An aspartate on an exposed helix anchors this site on ZapA, a cell division protein from Gammaproteobacteria. Around it lie glutamates, arginines and a patch of aliphatic side chains shared with a second helix. The binder is a nanobody, and both chains are numbered sequentially, without an antibody numbering scheme. All structures and outcomes here are computed rather than measured, and real binding may differ.

Target sequence: MFESLKSLWKKETRPPEDYDEQSRVLAGEIARLEDELQGNPGNGEIQKALMLTYNRALSVYAKSQTHRQEIDSLFVRIDELRNVIRRNI

Starting nanobody: QVQLQESGGGLVQAGGSLRLSCTTSGLTSSISRLSWFRQAPGEEREFVGAIDLSSGSTDYADSVKGRFTISRDNAKNTFYLQMNSLKTEDTAVYYCAAKNKYNRRLLGGARYWGQGTQVTVSS

Co-folded model of the target and the binder:
């Protein structure tokens, strides 16, 4: 019980702007990778980098006040990317 | 309707500079990003650079980073690609494009495209 309380207040002291800032950085990286994919849709390195970045964004956006409502959009784009990857295989 | 028109293309010697313009009309609040792409004959279209309309942040492809700069003039509904230290490899048709923030597709018709302007860099 005492350790659970310590863990809880430790989470509460993390600054909210850290996740909002991380989300903003990830959103920028996603936008760039999506543009690169548009120009070269068959490039496997771009596809892999974008999938990795989407997965990072899912966890970080969930903790962000500015980006949590963008999570549904990420799931849609992940599904679209799976279709792009499947076409290359 | 969203319309984009490129201008400013031409012939330039290697090491020279050129500024492309993209005049926009009919941009709605749903347009989130303006981008430049280029395509040389027989090659795939290549991303060059972009500006995010909400943040003003710019992105560039590695092949042009440090040589090309995007800016915009909202009063003139125009965004620019300043190209410095041009190389023969920069020879291509350059296109501007606009992306809708509500379209969540990765590829296809999520973008509006201009007609393109030819840039030729001679050695």
């Amino acid at each position: 019980m005492f350790e659970s309380l310590k863990s809880l207040w430790k989470k509460e002291t993390r600054p909210p702007e850290d996740y909002d800032e991380q989300s903003r950085v990830l959103a920028g990286e996603i936008a760039r990778l999506e543009d690169e994919l548009q120009g070269n849709p068959g490039n496997g390195e771009i596809q892999k980098a974008l999938m990795l970045t989407y997965n990072r964004a899912l966890s970080v956006y969930a903790k962000s006040q500015t980006h949590r409502q963008e999570i549904d959009s990420l799931f849609v784009r992940i599904d679209e990317l799976r279709n792009v990857i499947r076409r290359n295989i | 309707q969203v319309q984009l028109q490129e201008s400013g293309g031409g012939l330039v010697q290697a090491g020279g500079s050129l500024r492309l313009s993209c005049t926009t009309s009919g941009l709605t609040s749903s347009i989130s990003r303006l981008s430049w792409f280029r395509q040389a004959p027989g090659e795939e279209r290549e991303f060059v650079g972009a500006i995010d309309l909400s943040s003003g942040s710019t992105d560039y492809a590695d092949s042009v980073k440090g040589r090309f700069t995007i800016s915009r003039d909202n009063a003139k509904n125009t965004f620019y690609l300043q190209m410095n230290s041009l190389k023969t490899e920069d020879t291509a048709v350059y296109y501007c494009a606009a992306k809708n923030k509500y379209n969540r597709r990765l590829l296809g018709g999520a973008r509006y495209w201009g007609q393109g302007t030819q840039v030729t860099v001679s050695s």

In the starting model, that aspartate, target D35, forms salt bridges with binder R33 (CDR1) and R111 (CDR3) and a hydrogen bond with binder S35 (CDR1). Binder L106 and L107 in CDR3 cover the aliphatic patch, which includes target L37, L81 and V84, while framework residues F37, F47 and W113 lie along the target between D35 and G39. Each variant is built on and compared with the reference, the best design up to that point.

## Variant 1: A50L

A50L is predicted to bind better and becomes the reference. The CDR2 alanine only grazes target D35, whereas leucine packs against target A31, R32 and D35, probably filling space beside the helix. Binder R33 replaces K99 as the salt-bridge partner of target E34, and binder F47 and D59 gain packing and a salt bridge, respectively, with target R32.

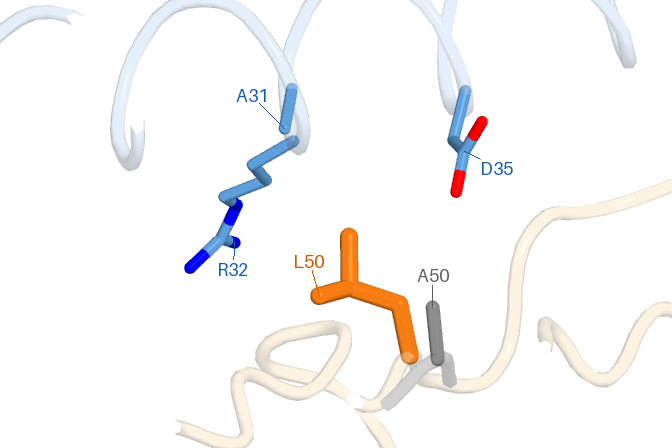
A50L beside target A31, R32 and D35, with the old side chain in gray, the new one in orange and target residues in blue. Throughout, dashed lines are the polar contacts of just the one model drawn; a bond that most other predictions lack is treated as absent in the text.

## Variant 2: L50F+R105Y

L50F+R105Y ranks far lower, and the complex cannot be modelled reliably. In the reference, L50 fits against target A31, R32 and D35, and R105 in CDR3 just brushes target E80. A rigid ring may be too bulky at position 50, but either change could be responsible.

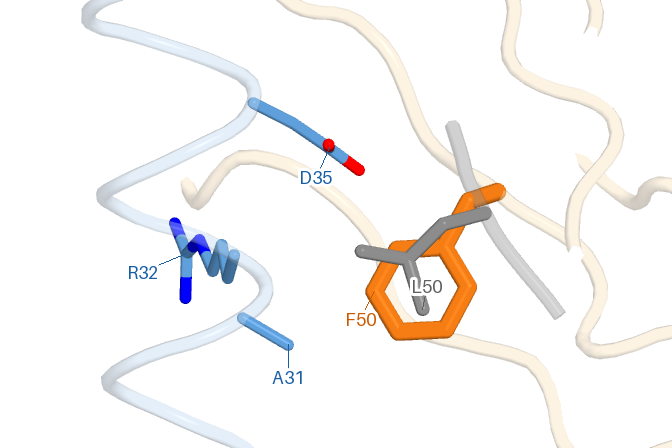
L50F with target A31, R32 and D35.

## Variant 3: S35G

S35G is computed to be strongly unfavorable and leaves the binding mode uncertain. Glycine removes the hydroxyl that hydrogen-bonds to target D35 and makes the backbone more flexible. The result suggests that this small polar contact helps to position the nanobody.

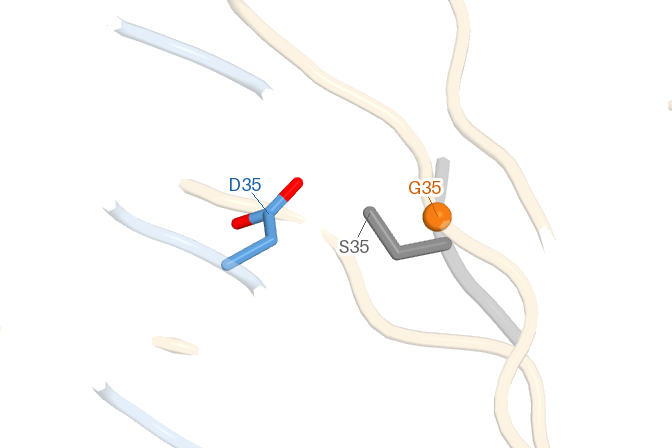
Binder S35G next to target D35.

## Variant 4: N103K

N103K is far inferior by the score. The CDR3 asparagine has no persistent target contact, and lysine only skims target V76 and E80, while binder R33 loses its packing on target D35. The added charge finds no salt bridge here, but these small differences do not explain so large a drop.

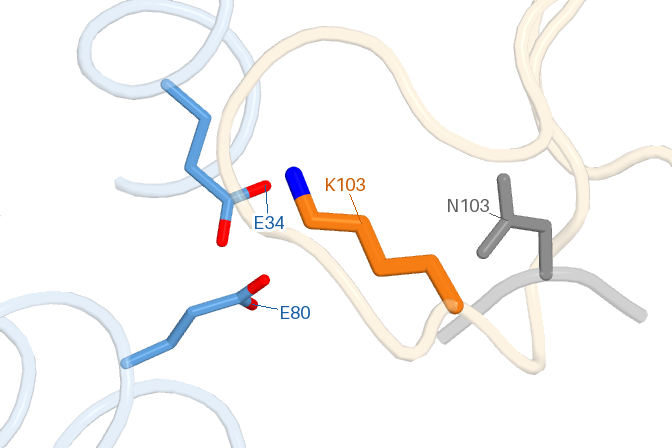
N103K with target E34 and E80.

## Variant 5: R104W

R104W is predicted to bind much worse, and no dependable pose emerges. In the reference, this CDR3 arginine lies lightly against target S73 and R77. A bulky indole may fit poorly at this polar edge, or the loop may need the arginine's charge.

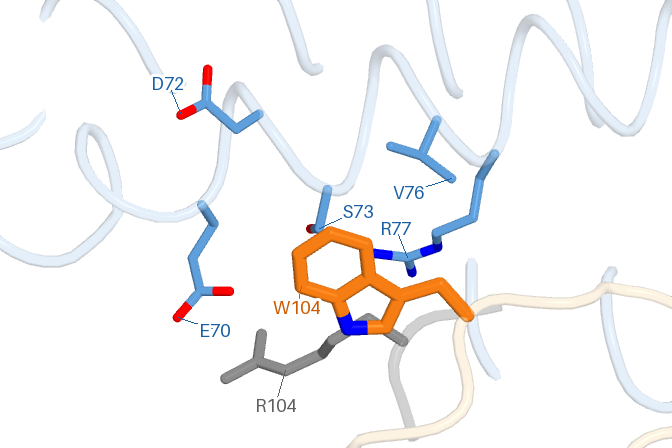
R104W near target E70, D72, S73, V76 and R77.

## Variant 6: R105Y+L107V

R105Y+L107V ranks far below the reference. Tyrosine makes only glancing contact with target R77 and E80, and the shorter valine packs on target P41 where leucine packed on Q38. Binder R33 also ends up close to target R77, a potentially repulsive pairing. The effects of the two changes cannot be separated.

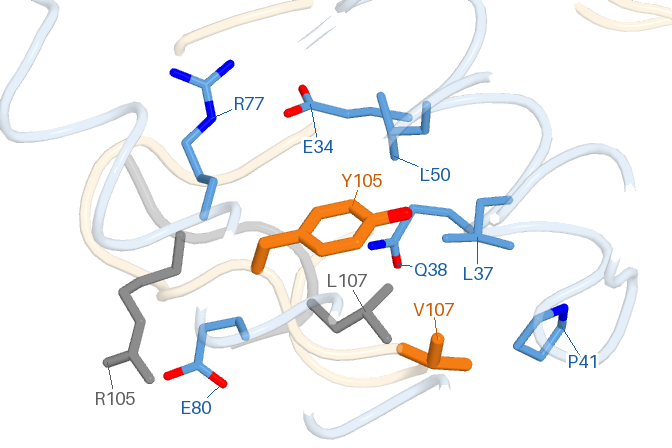
R105Y+L107V with target L37, Q38, P41, R77 and E80.

## Variant 7: R105V

R105V is computed to be highly unfavorable. Valine actually makes more contact than the arginine, packing on target E34 and forming a backbone hydrogen bond to target E80. However, binder L107 leaves target Q38, and binder R33 trades its packing on target D35 for E34 while approaching the like-charged target R77. R105 may therefore matter for loop shape or charge balance more than for direct contact.

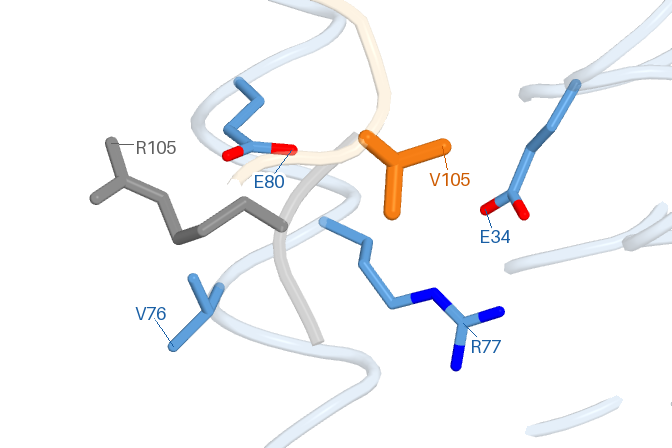
R105V with target E34, V76, R77 and E80.

## Variant 8: R33W

R33W is predicted to bind far worse, with no trustworthy placement on the target. The arginine packs on target A31 and D35 and forms salt bridges with both E34 and D35. Tryptophan offers surface area but no positive charge, which this acidic pair appears to require.

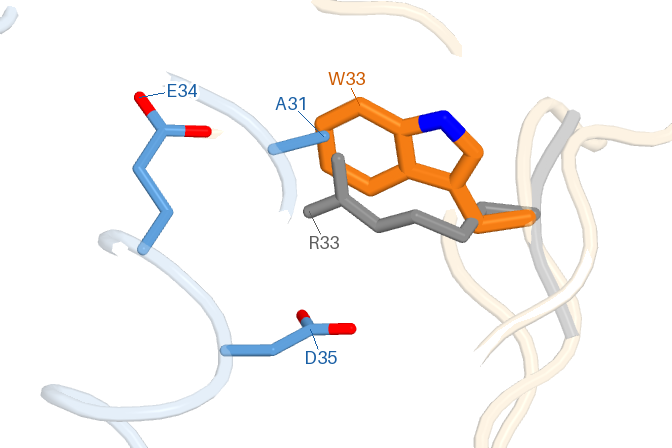
R33W, laid onto the earlier design's pose, with target A31, E34 and D35.

## Variant 9: R33Y+L50Y

R33Y+L50Y is greatly inferior by the score, and its pose is unresolved. Tyrosine at 33 cannot reproduce the salt bridges to target E34 and D35, and tyrosine at 50 puts a large ring where leucine fitted against target A31 and R32. Either could account for the loss.

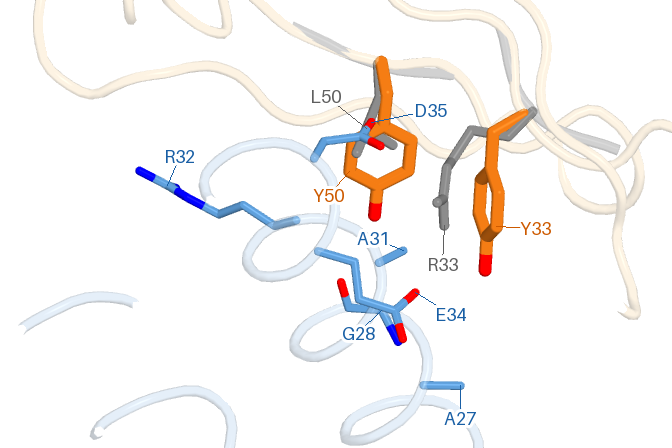
R33Y+L50Y, laid onto the earlier design's pose, with target A31, R32, E34 and D35.

## Variant 10: L50F+R105G

L50F+R105G ranks much lower and yields no reliable complex. Phenylalanine again replaces the leucine on target A31, R32 and D35, and glycine removes the side chain near target E80. Since replacing R105 alone is already costly in variant 7, the ring cannot be singled out.

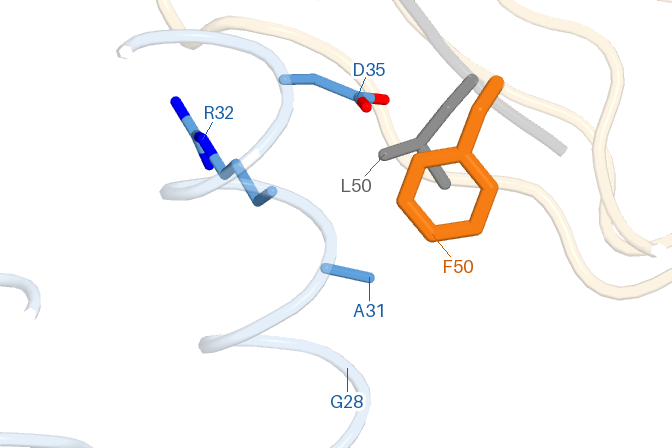
L50F with target G28, A31, R32 and D35.

## Variant 11: S35N+L107I

S35N+L107I is predicted to bind worse. Asparagine keeps the hydrogen bond to target D35, and isoleucine packs on target L37 in place of Q38. The retained bond may be why the loss is milder than with S35G, although it is unclear which change causes the remaining penalty.

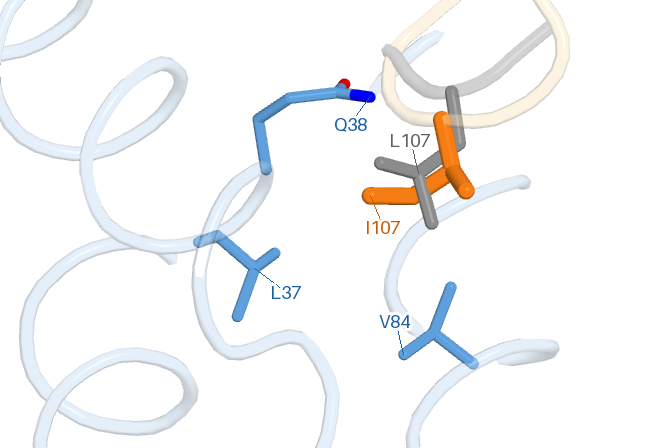
L107I with target L37, Q38 and V84.

## Variant 12: D59S+L106I

D59S+L106I ranks about level with the reference, which is retained. Serine gives up the CDR2 salt bridge and packing with target R32, and binder Y60 loses its backbone hydrogen bond to that residue. Isoleucine still packs on target R77, E80 and L81, but loses E34, L37 and the backbone hydrogen bond to E80. Binder R33 also stops packing on target D35. These contacts seem dispensable, unless the two changes offset each other.

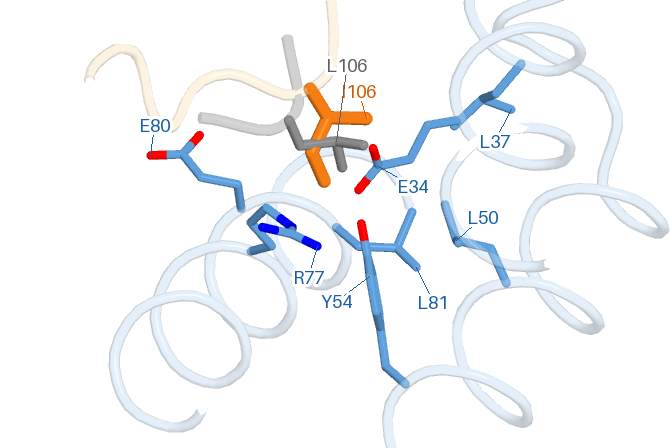
L106I with target E34, L37, R77, E80 and L81.

## Variant 13: L106H+G108R

L106H+G108R is computed to be roughly neutral and is not carried forward. Histidine keeps none of the leucine's contacts consistently, position 108 has no stable contact before or after, and binder L107 loses target Q38. Binder Y102 instead packs on target R77 and hydrogen-bonds to E80, so a rearranged CDR3 may compensate.

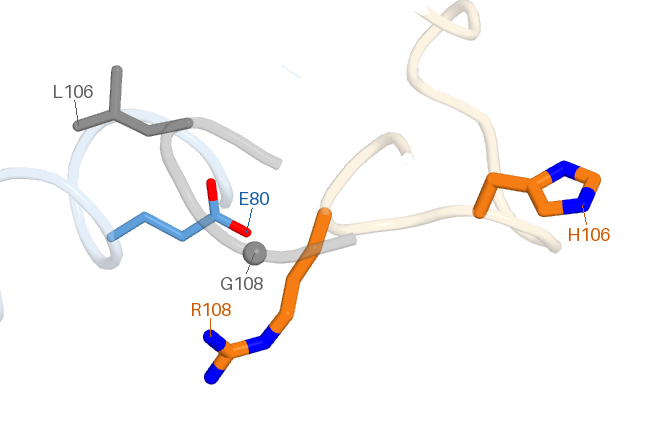
L106H+G108R near target E80, with the old binder laid onto the new pose.

## Variant 14: N103K+R111Y

N103K+R111Y is superior by the score and becomes the reference. Tyrosine replaces the salt bridge to target D35 with a hydrogen bond and keeps the packing on target Q38. Position 103 remains without a lasting contact. The design differs from the much poorer variant 4 only by R111Y, so tyrosine is beneficial at least alongside K103. One possible reason is that it satisfies D35 without crowding another positive charge around it.

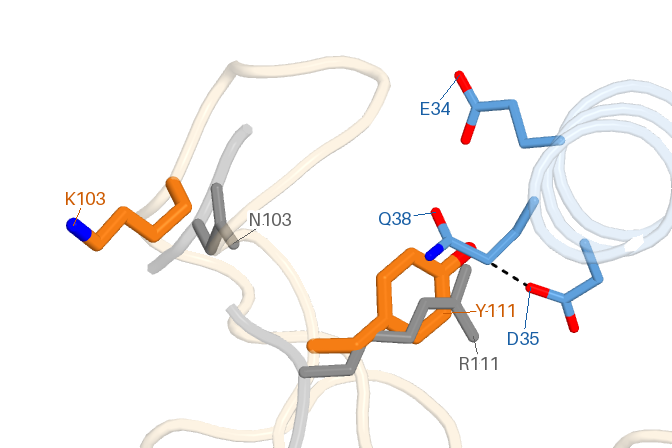
N103K+R111Y with target E34, D35 and Q38.

## Variant 15: L50A+R104I

L50A+R104I ranks lower. Alanine forfeits the packing on target A31 and R32, while isoleucine keeps target V76 and adds R77. Binder K99 takes the salt bridge to target E34 back from R33 and sits near the like-charged target R77, and binder L106 loses its backbone hydrogen bond to target E80. The loss is consistent with undoing variant 1, though R104I may contribute.

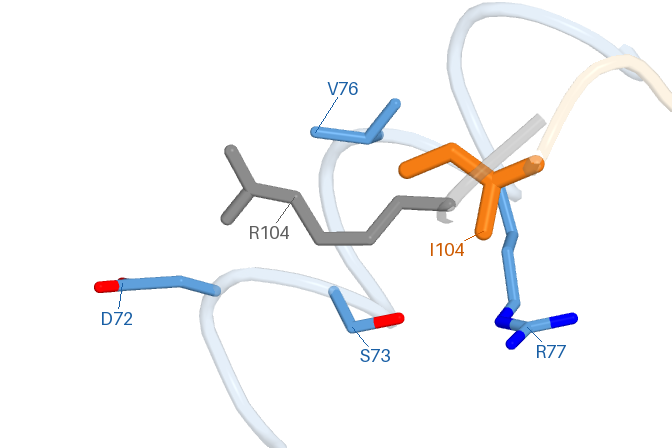
R104I with target D72, S73, V76 and R77.

## Variant 16: R33E

R33E is predicted to bind much worse, and the model finds no convincing arrangement. The change puts a carboxylate where arginine paired with target E34 and D35, presumably turning attraction into repulsion. Together with R33W, it points to a need for positive charge here.

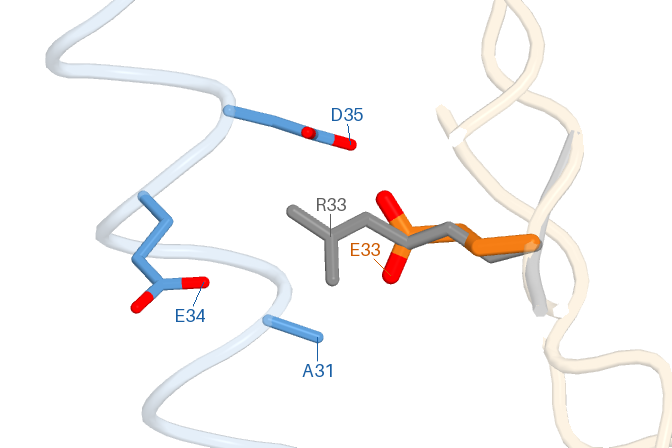
R33E, laid onto the earlier design's pose, with target A31, E34 and D35.

## Variant 17: Y102D

Y102D is computed to be favorable and becomes the reference. Neither side chain at this CDR3 position contacts the target consistently, so the effect is probably indirect. Neighboring K103 gains a salt bridge with target E70 and binder F37 gains packing on target G39, while binder D59 loses packing on target R32. Aspartate may reorient the loop or temper its positive charge.

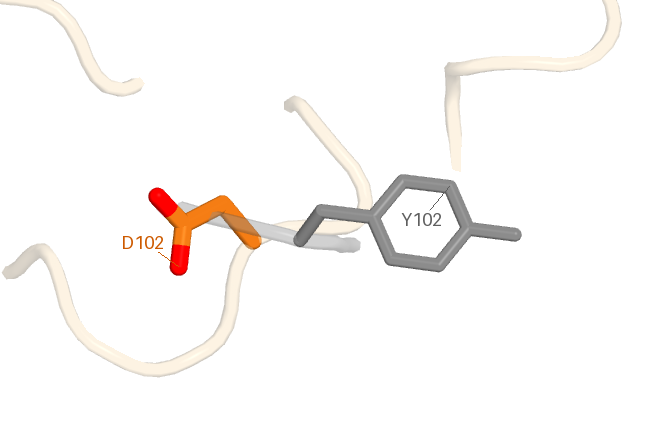
Y102D, with no target residue close enough to be drawn.

## Variant 18: Y111F

Y111F is inferior by the score. Phenylalanine preserves the packing on target D35 and Q38 but lacks the hydroxyl that hydrogen-bonds to D35, which suggests that the ring alone is insufficient. Binder R45 also loses its backbone hydrogen bond with target G39, and binder D62 its salt bridge with target R32.

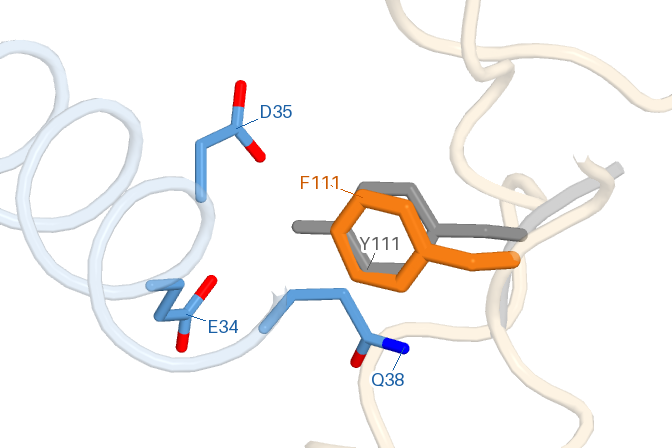
Y111F with target E34, D35 and Q38.

## Variant 19: R33L+L106Q

R33L+L106Q ranks far lower, and its docking is uncertain. Leucine at 33 cannot form the salt bridges to target E34 and D35, and glutamine at 106 brings a polar group to target L37 and L81. Earlier variants make R33L the likelier cause, although this pair does not isolate it.

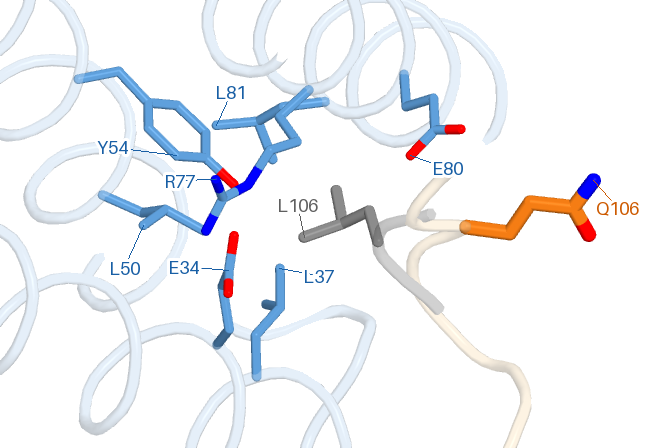
L106Q with target E34, L37, R77, E80 and L81.

## Final design and site preferences

The best design is variant 17, which carries A50L+Y102D+N103K+R111Y. It ranks far above the starting nanobody, and its interface is predicted with confidence.

Final sequence: QVQLQESGGGLVQAGGSLRLSCTTSGLTSSISRLSWFRQAPGEEREFVGLIDLSSGSTDYADSVKGRFTISRDNAKNTFYLQMNSLKTEDTAVYYCAAKNKDKRRLLGGAYYWGQGTQVTVSS

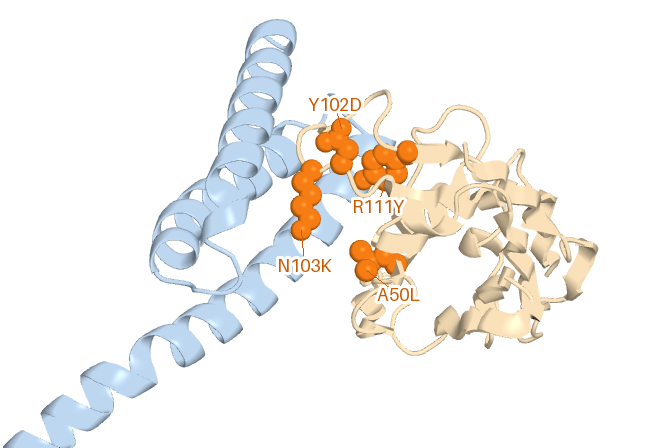
The final complex, with the target in pale blue, the binder in pale orange and side chains that differ from the start as orange spheres.

The predictions favor a binder organized around target D35. They call for arginine at binder position 33 to pair with target E34 and D35, a small hydrogen-bond donor such as serine at 35, and tyrosine at 111 to bond to D35 while packing on target Q38. Leucine at binder position 50 suits the surface of target A31 and R32, and framework F37, F47 and W113 extend the packing along that helix.

In CDR3, binder L106 and L107 cover the target's aliphatic patch, with 106 appearing the more tolerant. Aspartate is favored over tyrosine at 102, and lysine at 103 is context dependent, reaching target E70 once D102 is present.

The predictions argue against removing or reversing the charge of binder R33, deleting the hydroxyl at 35 or 111, placing tryptophan at 104, and replacing R105 despite its sparse contacts. Aromatic residues at 50 and β-branched residues at 107 also appear only in poorer variants, though always together with another change.